The target is a lysozyme from Pseudomonadota.

Target sequence: MASRIKTSVVIGMVATALISGAEGLRTQAYKDPVGIPTICFGETRGVKIGDTATREQCRAMLDGRLVEISAAIDRCLVTAVPDMSYAALLSLAYNIGSGAFCASTLVKKANAGDVAGACEEILRWDKAGGVALPGLTRRRGDEHDLCRQGLGGKPHSRGAGI

Starting minibinder sequence: DVKKIIKEIRKELKKKKDGEIDLSLALKFQKLQSKTGGEPKNLPEEIKKARKYLIEFFGKEKGIKIFKEMVKEFLESVEKANQ

Computed backbone of the complex, before any changes:
Amino acid sequence: MASRIKTSVVIGMVATALISGAEGLRTQAYKDPVGIPTICFGETRGVKIGDTATREQCRAMLDGRLVEISAAIDRCLVTAVPDMSYAALLSLAYNIGSGAFCASTLVKKANAGDVAGACEEILRWDKAGGVALPGLTRRRGDEHDLCRQGLGGKPHSRGAGI
Amino acid sequence: DVKKIIKEIRKELKKKKDGEIDLSLALKFQKLQSKTGGEPKNLPEEIKKARKYLIEFFGKEKGIKIFKEMVKEFLESVEKANQ
């Protein structure tokens, strides 16, 4: 079955916006907070300190990784979720890895029909090494808000009260 | 052909201060969809939804900026895949 990201431009654009905003763009490899060589929009696979990439190469890596992650989570997330909720879940899975995502209580709740409860589980993934990181907490909040908004929740305005 | 449609979309989108997808631009996205195999099912509506959701989530000013960037990247991806 074709992955959700291949059938929805909305999912692709929204997930990319969340990930690129949260990760930023680094065209030179750096060490993340736990010492893992990282480049571009948070790519770690095959990365060595000293590596460089152009903006175009970084976008291609993100695009390819999202196709891979979407295909992986579609095998474990078997319930239908709205596009915006899916984009939030895809953003989460990109950050924590599809293995951790698929083994999570989030996926169990979603597959049991409790997608709202699954959205709430997003907030639990805000720690590295047992310590909450401000960037992760903010990122999980954004993903949580988007997940709930996809289920018909009220918009979480960042600049408007409606 | 695909390249020509993308060039037209880029030109029209630059004129739209708020990135609004009017009928003319929507028809160009529909034509692009027909040339690239028909996924997603309704490209103009997908683009409009993306704009709506990005504005709703990030606020009008930031959401429009992000939307324009995402459309630019989407068009670049389609162009590369069809040349």

All structures and binding outcomes described here come from computation, not from laboratory measurement.

The first candidate puts arginine in place of the binder's Glu46 and glutamate in place of Phe57. Predicted binding is greatly reduced, and no reliable complex emerges. Glu46 hydrogen-bonds to the target's Ser8 and the backbone of Val9 and Val10, while Phe57 lies against its Asp142, Asp145 and Leu146. Arginine cannot accept those bonds, and glutamate brings negative charge toward two aspartates, so either mutation could be responsible.

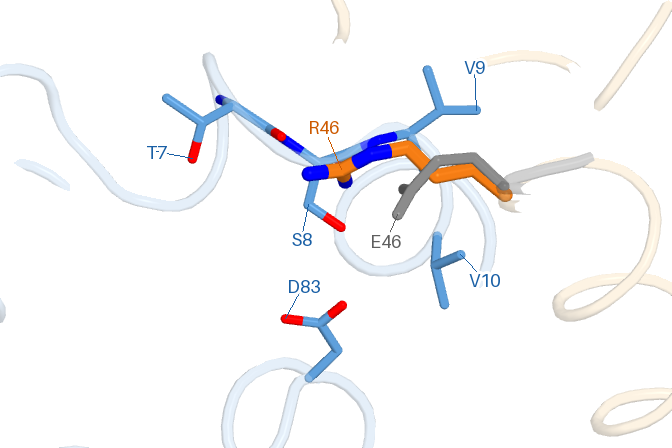
Arginine in place of Glu46, overlaid on the earlier pose near target Ser8, Val9 and Val10, with the old side chain gray, the new one orange and target residues blue. These views use one predicted model apiece and draw its polar contacts as dashes; the text follows the consensus of the predictions, so the two can differ.

Tyrosine in place of the binder's Leu43, with serine in place of Tyr53, is predicted to be severely damaging. Leu43 ordinarily touches the target's Val9, and Tyr53 covers its Val10 and Met84. The candidate has no dependable pose to inspect, but serine plausibly leaves a hydrophobic patch uncovered, and the larger tyrosine may crowd Val9.

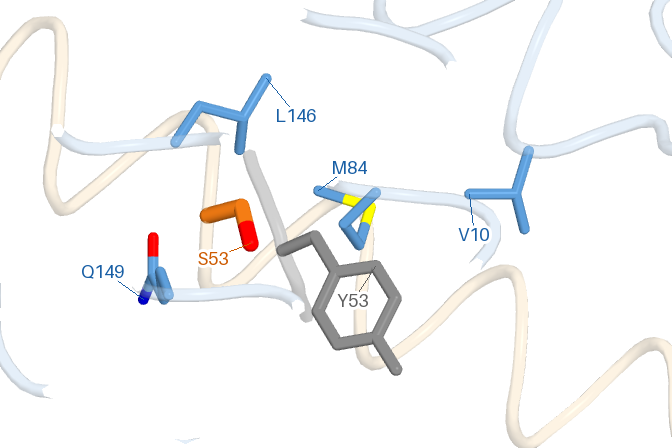
Serine in place of Tyr53, with target Val10 and Met84.

With threonine in place of the binder's Phe58, predicted binding falls sharply and the placement becomes uncertain. Phe58 only grazes the target's Ala17 and Leu18, so its contacts hardly explain the loss. The ring may help support the binder's own fold.

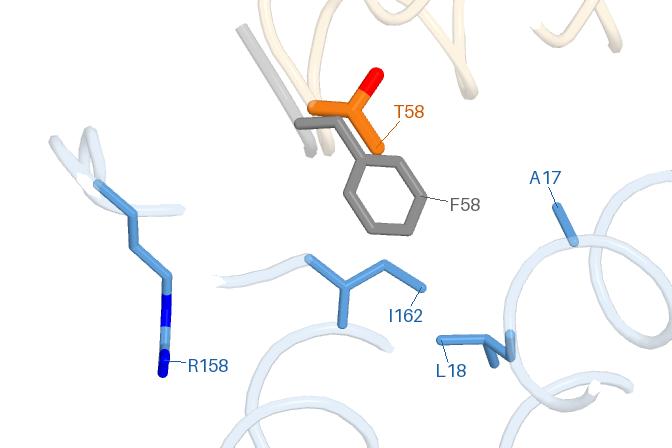
Threonine in place of Phe58, near target Ala17 and Leu18.

The next candidate carries aspartate in place of the binder's Glu73 and lysine in place of Glu76. Predicted binding is improved. The shorter acid keeps both the packing and the salt bridge with the target's Arg59. Position 76, previously without a steady contact, now brushes the target's Glu56, where a positive charge should be more welcome than a negative one. Their separate contributions are unknown, and both mutations enter the working design.

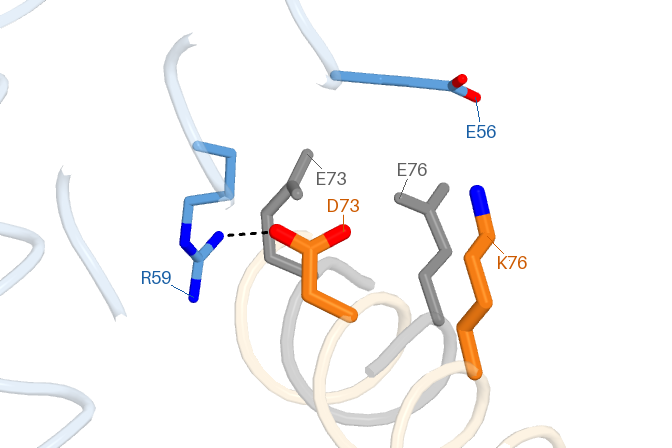
Aspartate in place of Glu73 and lysine in place of Glu76, with target Glu56 and Arg59.

Tyrosine in place of the binder's Pro40 and histidine in place of Glu46 are together predicted to be damaging. Tyrosine touches the target's Val9, as proline does. Histidine rests against the target's Ser8 and Val10 but makes none of glutamate's hydrogen bonds, and the binder's Lys49 loses contact with Val10. The missing bonds are a likely cause, though tyrosine may contribute.

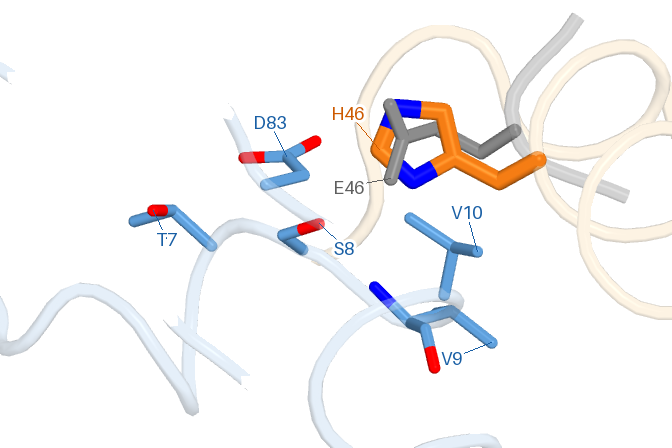
Histidine in place of Glu46, with target Ser8, Val9 and Val10.

When isoleucine stands in place of the binder's Phe57 and lysine in place of Asp73, predicted binding is reduced. In the working design, the ring spans the target's Leu18, Asp142 and Leu146, whereas isoleucine reaches only Leu146. Lysine gives up the salt bridge to the target's Arg59, whose charge it shares. Both losses could matter.

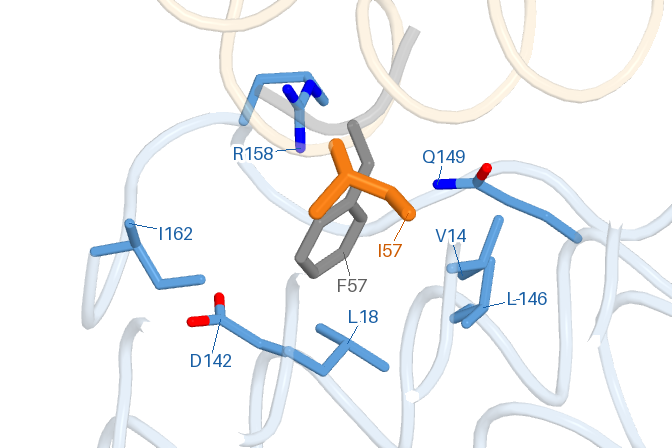
Isoleucine in place of Phe57, near target Leu18, Asp142 and Leu146.

A candidate with glutamine in place of the binder's Leu54 and isoleucine in place of Phe74 has much reduced predicted binding and no trustworthy pose. The original residues meet hydrophobic side chains on the target: Leu54 contacts Val14, and Phe74 contacts Val9 and Met13. Polar glutamine and an isoleucine branched close to its backbone may each fit this surface poorly.

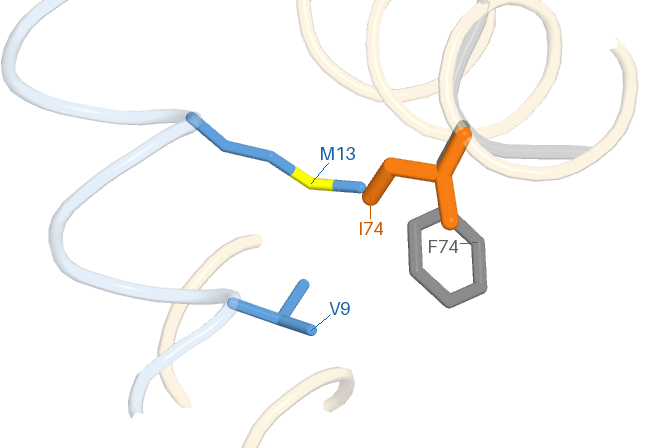
Isoleucine in place of Phe74, superimposed on the earlier pose beside target Val9 and Met13.

Arginine in place of the binder's Glu46, now paired with tryptophan in place of Leu54, is predicted to be highly damaging. Again the binding arrangement is unresolved. Arginine would forfeit the hydrogen bonds around the target's Ser8, and tryptophan may be too bulky for the space beside its Val14.

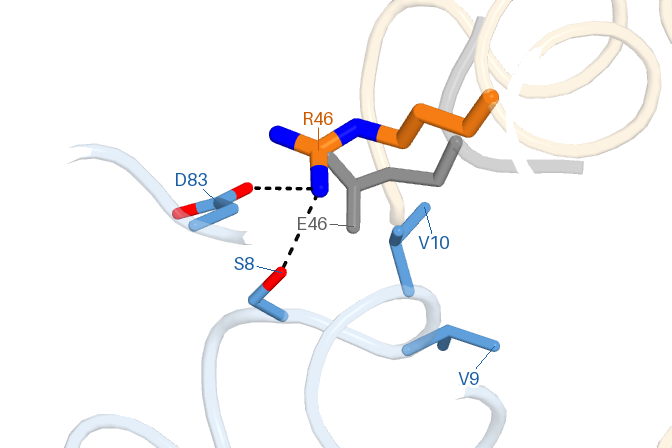
Arginine in place of Glu46, near target Ser8, Val9, Val10 and Asp83.

Glutamate in place of the binder's Met70 is predicted to be advantageous. Methionine packs against the target's Met13 and Thr16. Glutamate keeps the Met13 contact, hydrogen-bonds to Thr16 and forms a salt bridge with Arg59, while the binder's Asp73 gains a bridge to the target's Arg55. The site appears to suit a side chain with a nonpolar stem and a charged tip. Glu70 joins the working design.

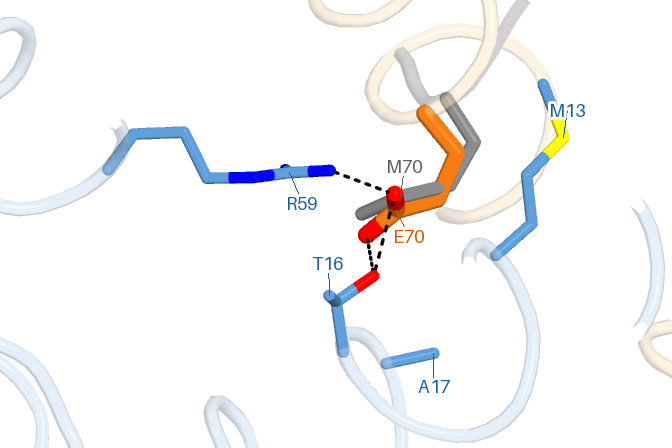
Glutamate in place of Met70, with target Met13, Thr16 and Arg59.

Valine in place of Pro40, in a binder loop, gives improved predicted binding. Proline touches only the target's Val9, while valine also reaches Thr7. The binder's Glu39 gains contact with the target's Lys6, and Ala50 with its Val10, although Glu46 stops packing against Val10. Replacing the rigid proline may let the loop settle more closely. Val40 is carried forward.

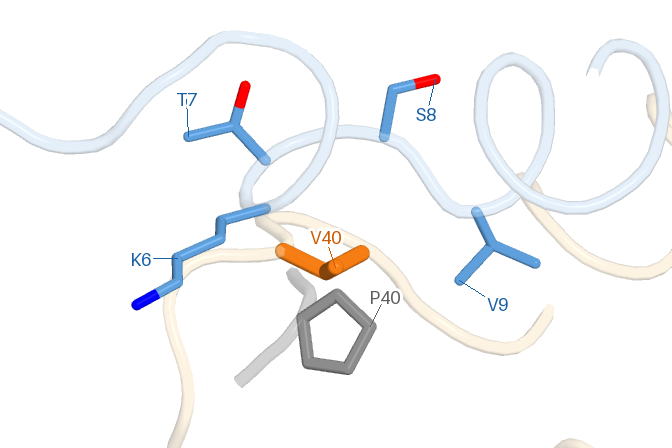
Valine in place of Pro40, with target Lys6, Thr7 and Val9.

Alanine in place of the binder's Phe58, together with tryptophan in place of Phe74, reduces predicted binding steeply. Phe58 by now packs against the target's Ala17, but alanine only skims its Ile162. Tryptophan keeps the target's Met13 and loses Val9. The binder's Glu70 and Val71 gain packing, while Val40 and Phe57 each lose some. The result fits a need for bulk at position 58, although tryptophan may share the blame.

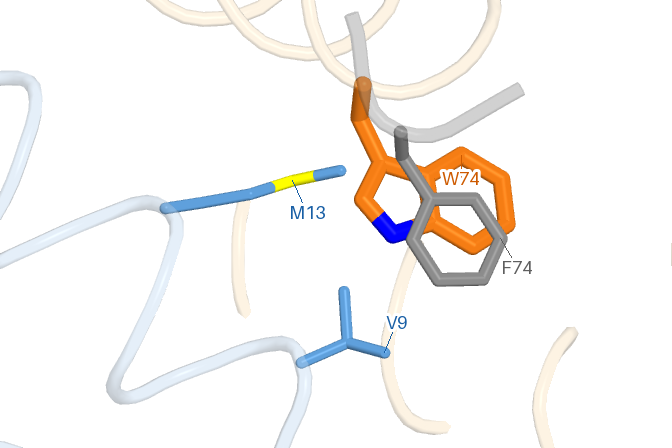
Tryptophan in place of Phe74, with target Val9 and Met13.

With asparagine in place of the binder's Glu46 as the sole mutation, predicted binding is reduced. Asparagine touches the target's Val10, but the hydrogen bonds to Ser8 and the Val9 and Val10 backbone disappear, as does the contact between the binder's Val40 and the target's Thr7. Glutamate's reach and charge probably suit the exposed backbone amides at the start of this target helix, enough to outweigh repulsion from the target's nearby Asp83.

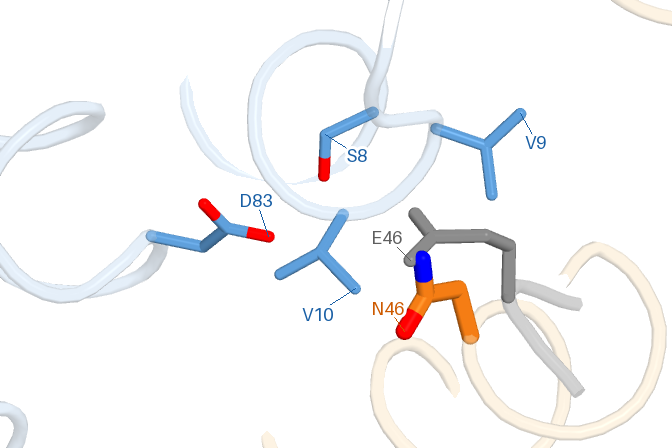
Asparagine in place of Glu46, with target Ser8, Val9, Val10 and Asp83.

Phenylalanine in place of the binder's Leu54 and lysine in place of Phe57 are predicted to be very damaging. The new ring reaches the target's Met13 and Ala17 as well as Val14. Lysine forms a salt bridge with the target's Asp142 but abandons the packing on Leu18, Asp145 and Leu146. Elsewhere, the binder's Leu43, Glu46 and Ile47 gain contacts, while Glu39 and Ala50 lose theirs. These shifts suggest a reseated interface in which the new interactions do not repay the old.

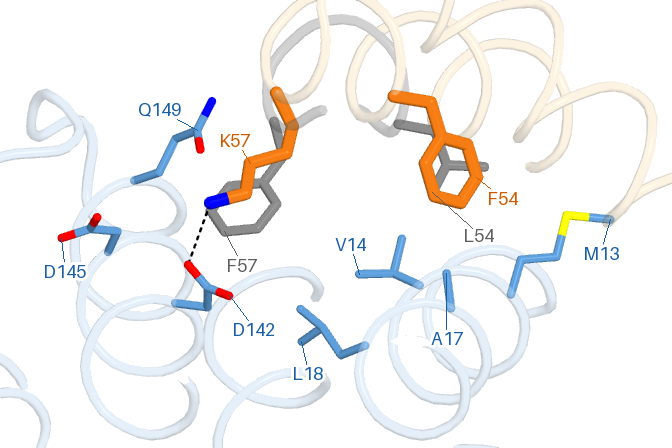
Lysine in place of Phe57 and phenylalanine in place of Leu54, near target Met13, Val14, Leu18 and Asp142.

Isoleucine in place of the binder's Ala50 and aspartate in place of Glu70 leave predicted binding far weaker, with no convincing docked structure. Ala50 sits against the target's Val10 and Met13, where a larger residue may not fit. Aspartate keeps the charge of Glu70 but may be too short to link the target's Thr16 and Arg59.

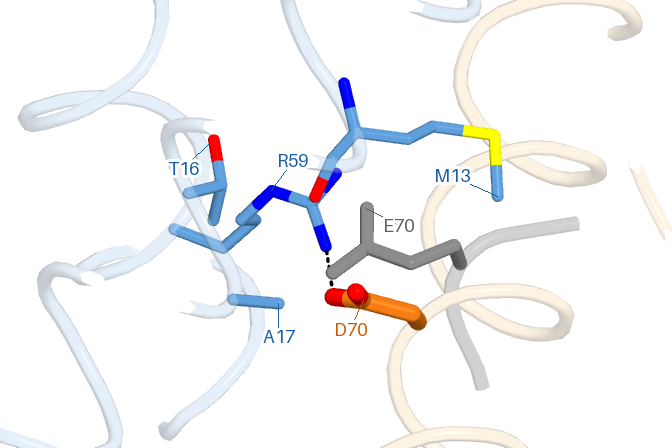
Aspartate in place of Glu70, near target Met13, Thr16 and Arg59.

Glutamate in place of the binder's Lys62, with leucine in place of Phe74, is predicted to be tolerated, leaving binding about unchanged. Position 62 has no steady target contact with either residue. Leucine retains the target's Met13 but not Val9. The binder's Ile66 gains contact with the target's Ala17, and Glu70 trades its hydrogen bond to Thr16 for packing. A ring at position 74 therefore seems dispensable in this setting. Neither mutation is kept.

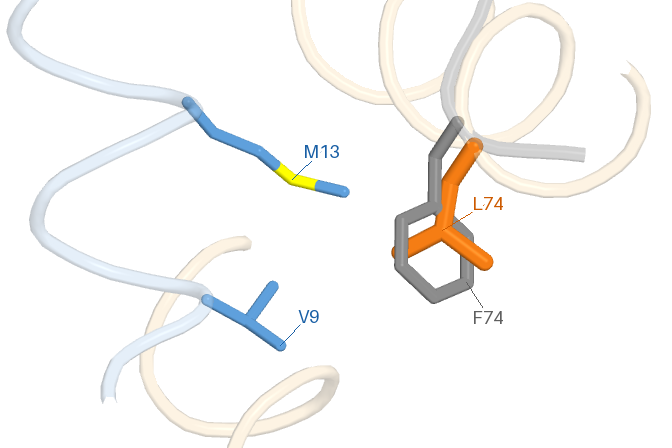
Leucine in place of Phe74, with target Val9 and Met13.

The best design overall carries Val40, Glu70, Asp73 and Lys76. Its predicted binding is greatly improved over the start, and its interface is modelled with confidence.

Final sequence: DVKKIIKEIRKELKKKKDGEIDLSLALKFQKLQSKTGGEVKNLPEEIKKARKYLIEFFGKEKGIKIFKEEVKDFLKSVEKANQ

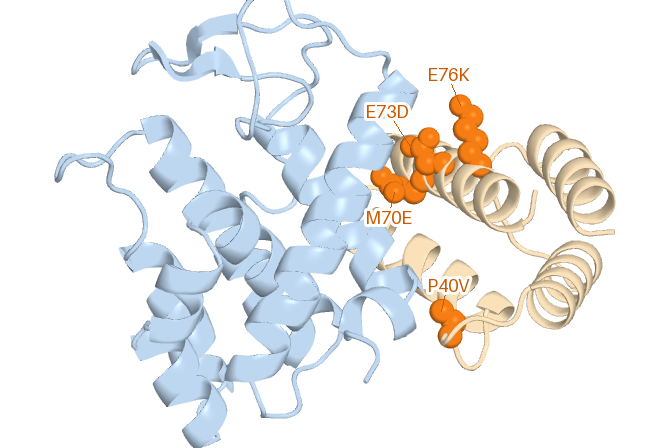
The final complex, with the target pale blue, the binder pale orange and the side chains that differ from the start as orange spheres.

The predictions favor a binder that covers the target's hydrophobic stretch from Val9 to Leu18. Binder Ala50, Tyr53, Leu54, Phe57, Phe58 and Phe74 form this core, with Tyr53 extending to the target's Met84 and Phe57 to its Leu146. They favor a large hydrophobic residue at position 58, while leucine appears acceptable at 74. A small residue at 50, leucine at 54 and rings at 53 and 57 are the safer choices, though these positions were only changed alongside others.

At the edges, the predictions favor valine at binder position 40, against the target's Thr7 and Val9, and glutamate at 46, bonded to its Ser8 and the adjoining backbone. They also favor complementary charges: binder Glu70 reaches the target's Thr16 and Arg59, Asp73 pairs with its Arg55 and Arg59, and Lys76 forms a salt bridge with its Glu56 in the final model. The changes to avoid are replacing Glu46, shrinking Phe58, adding bulk or polarity to the core, and placing positive charge opposite the target's arginines.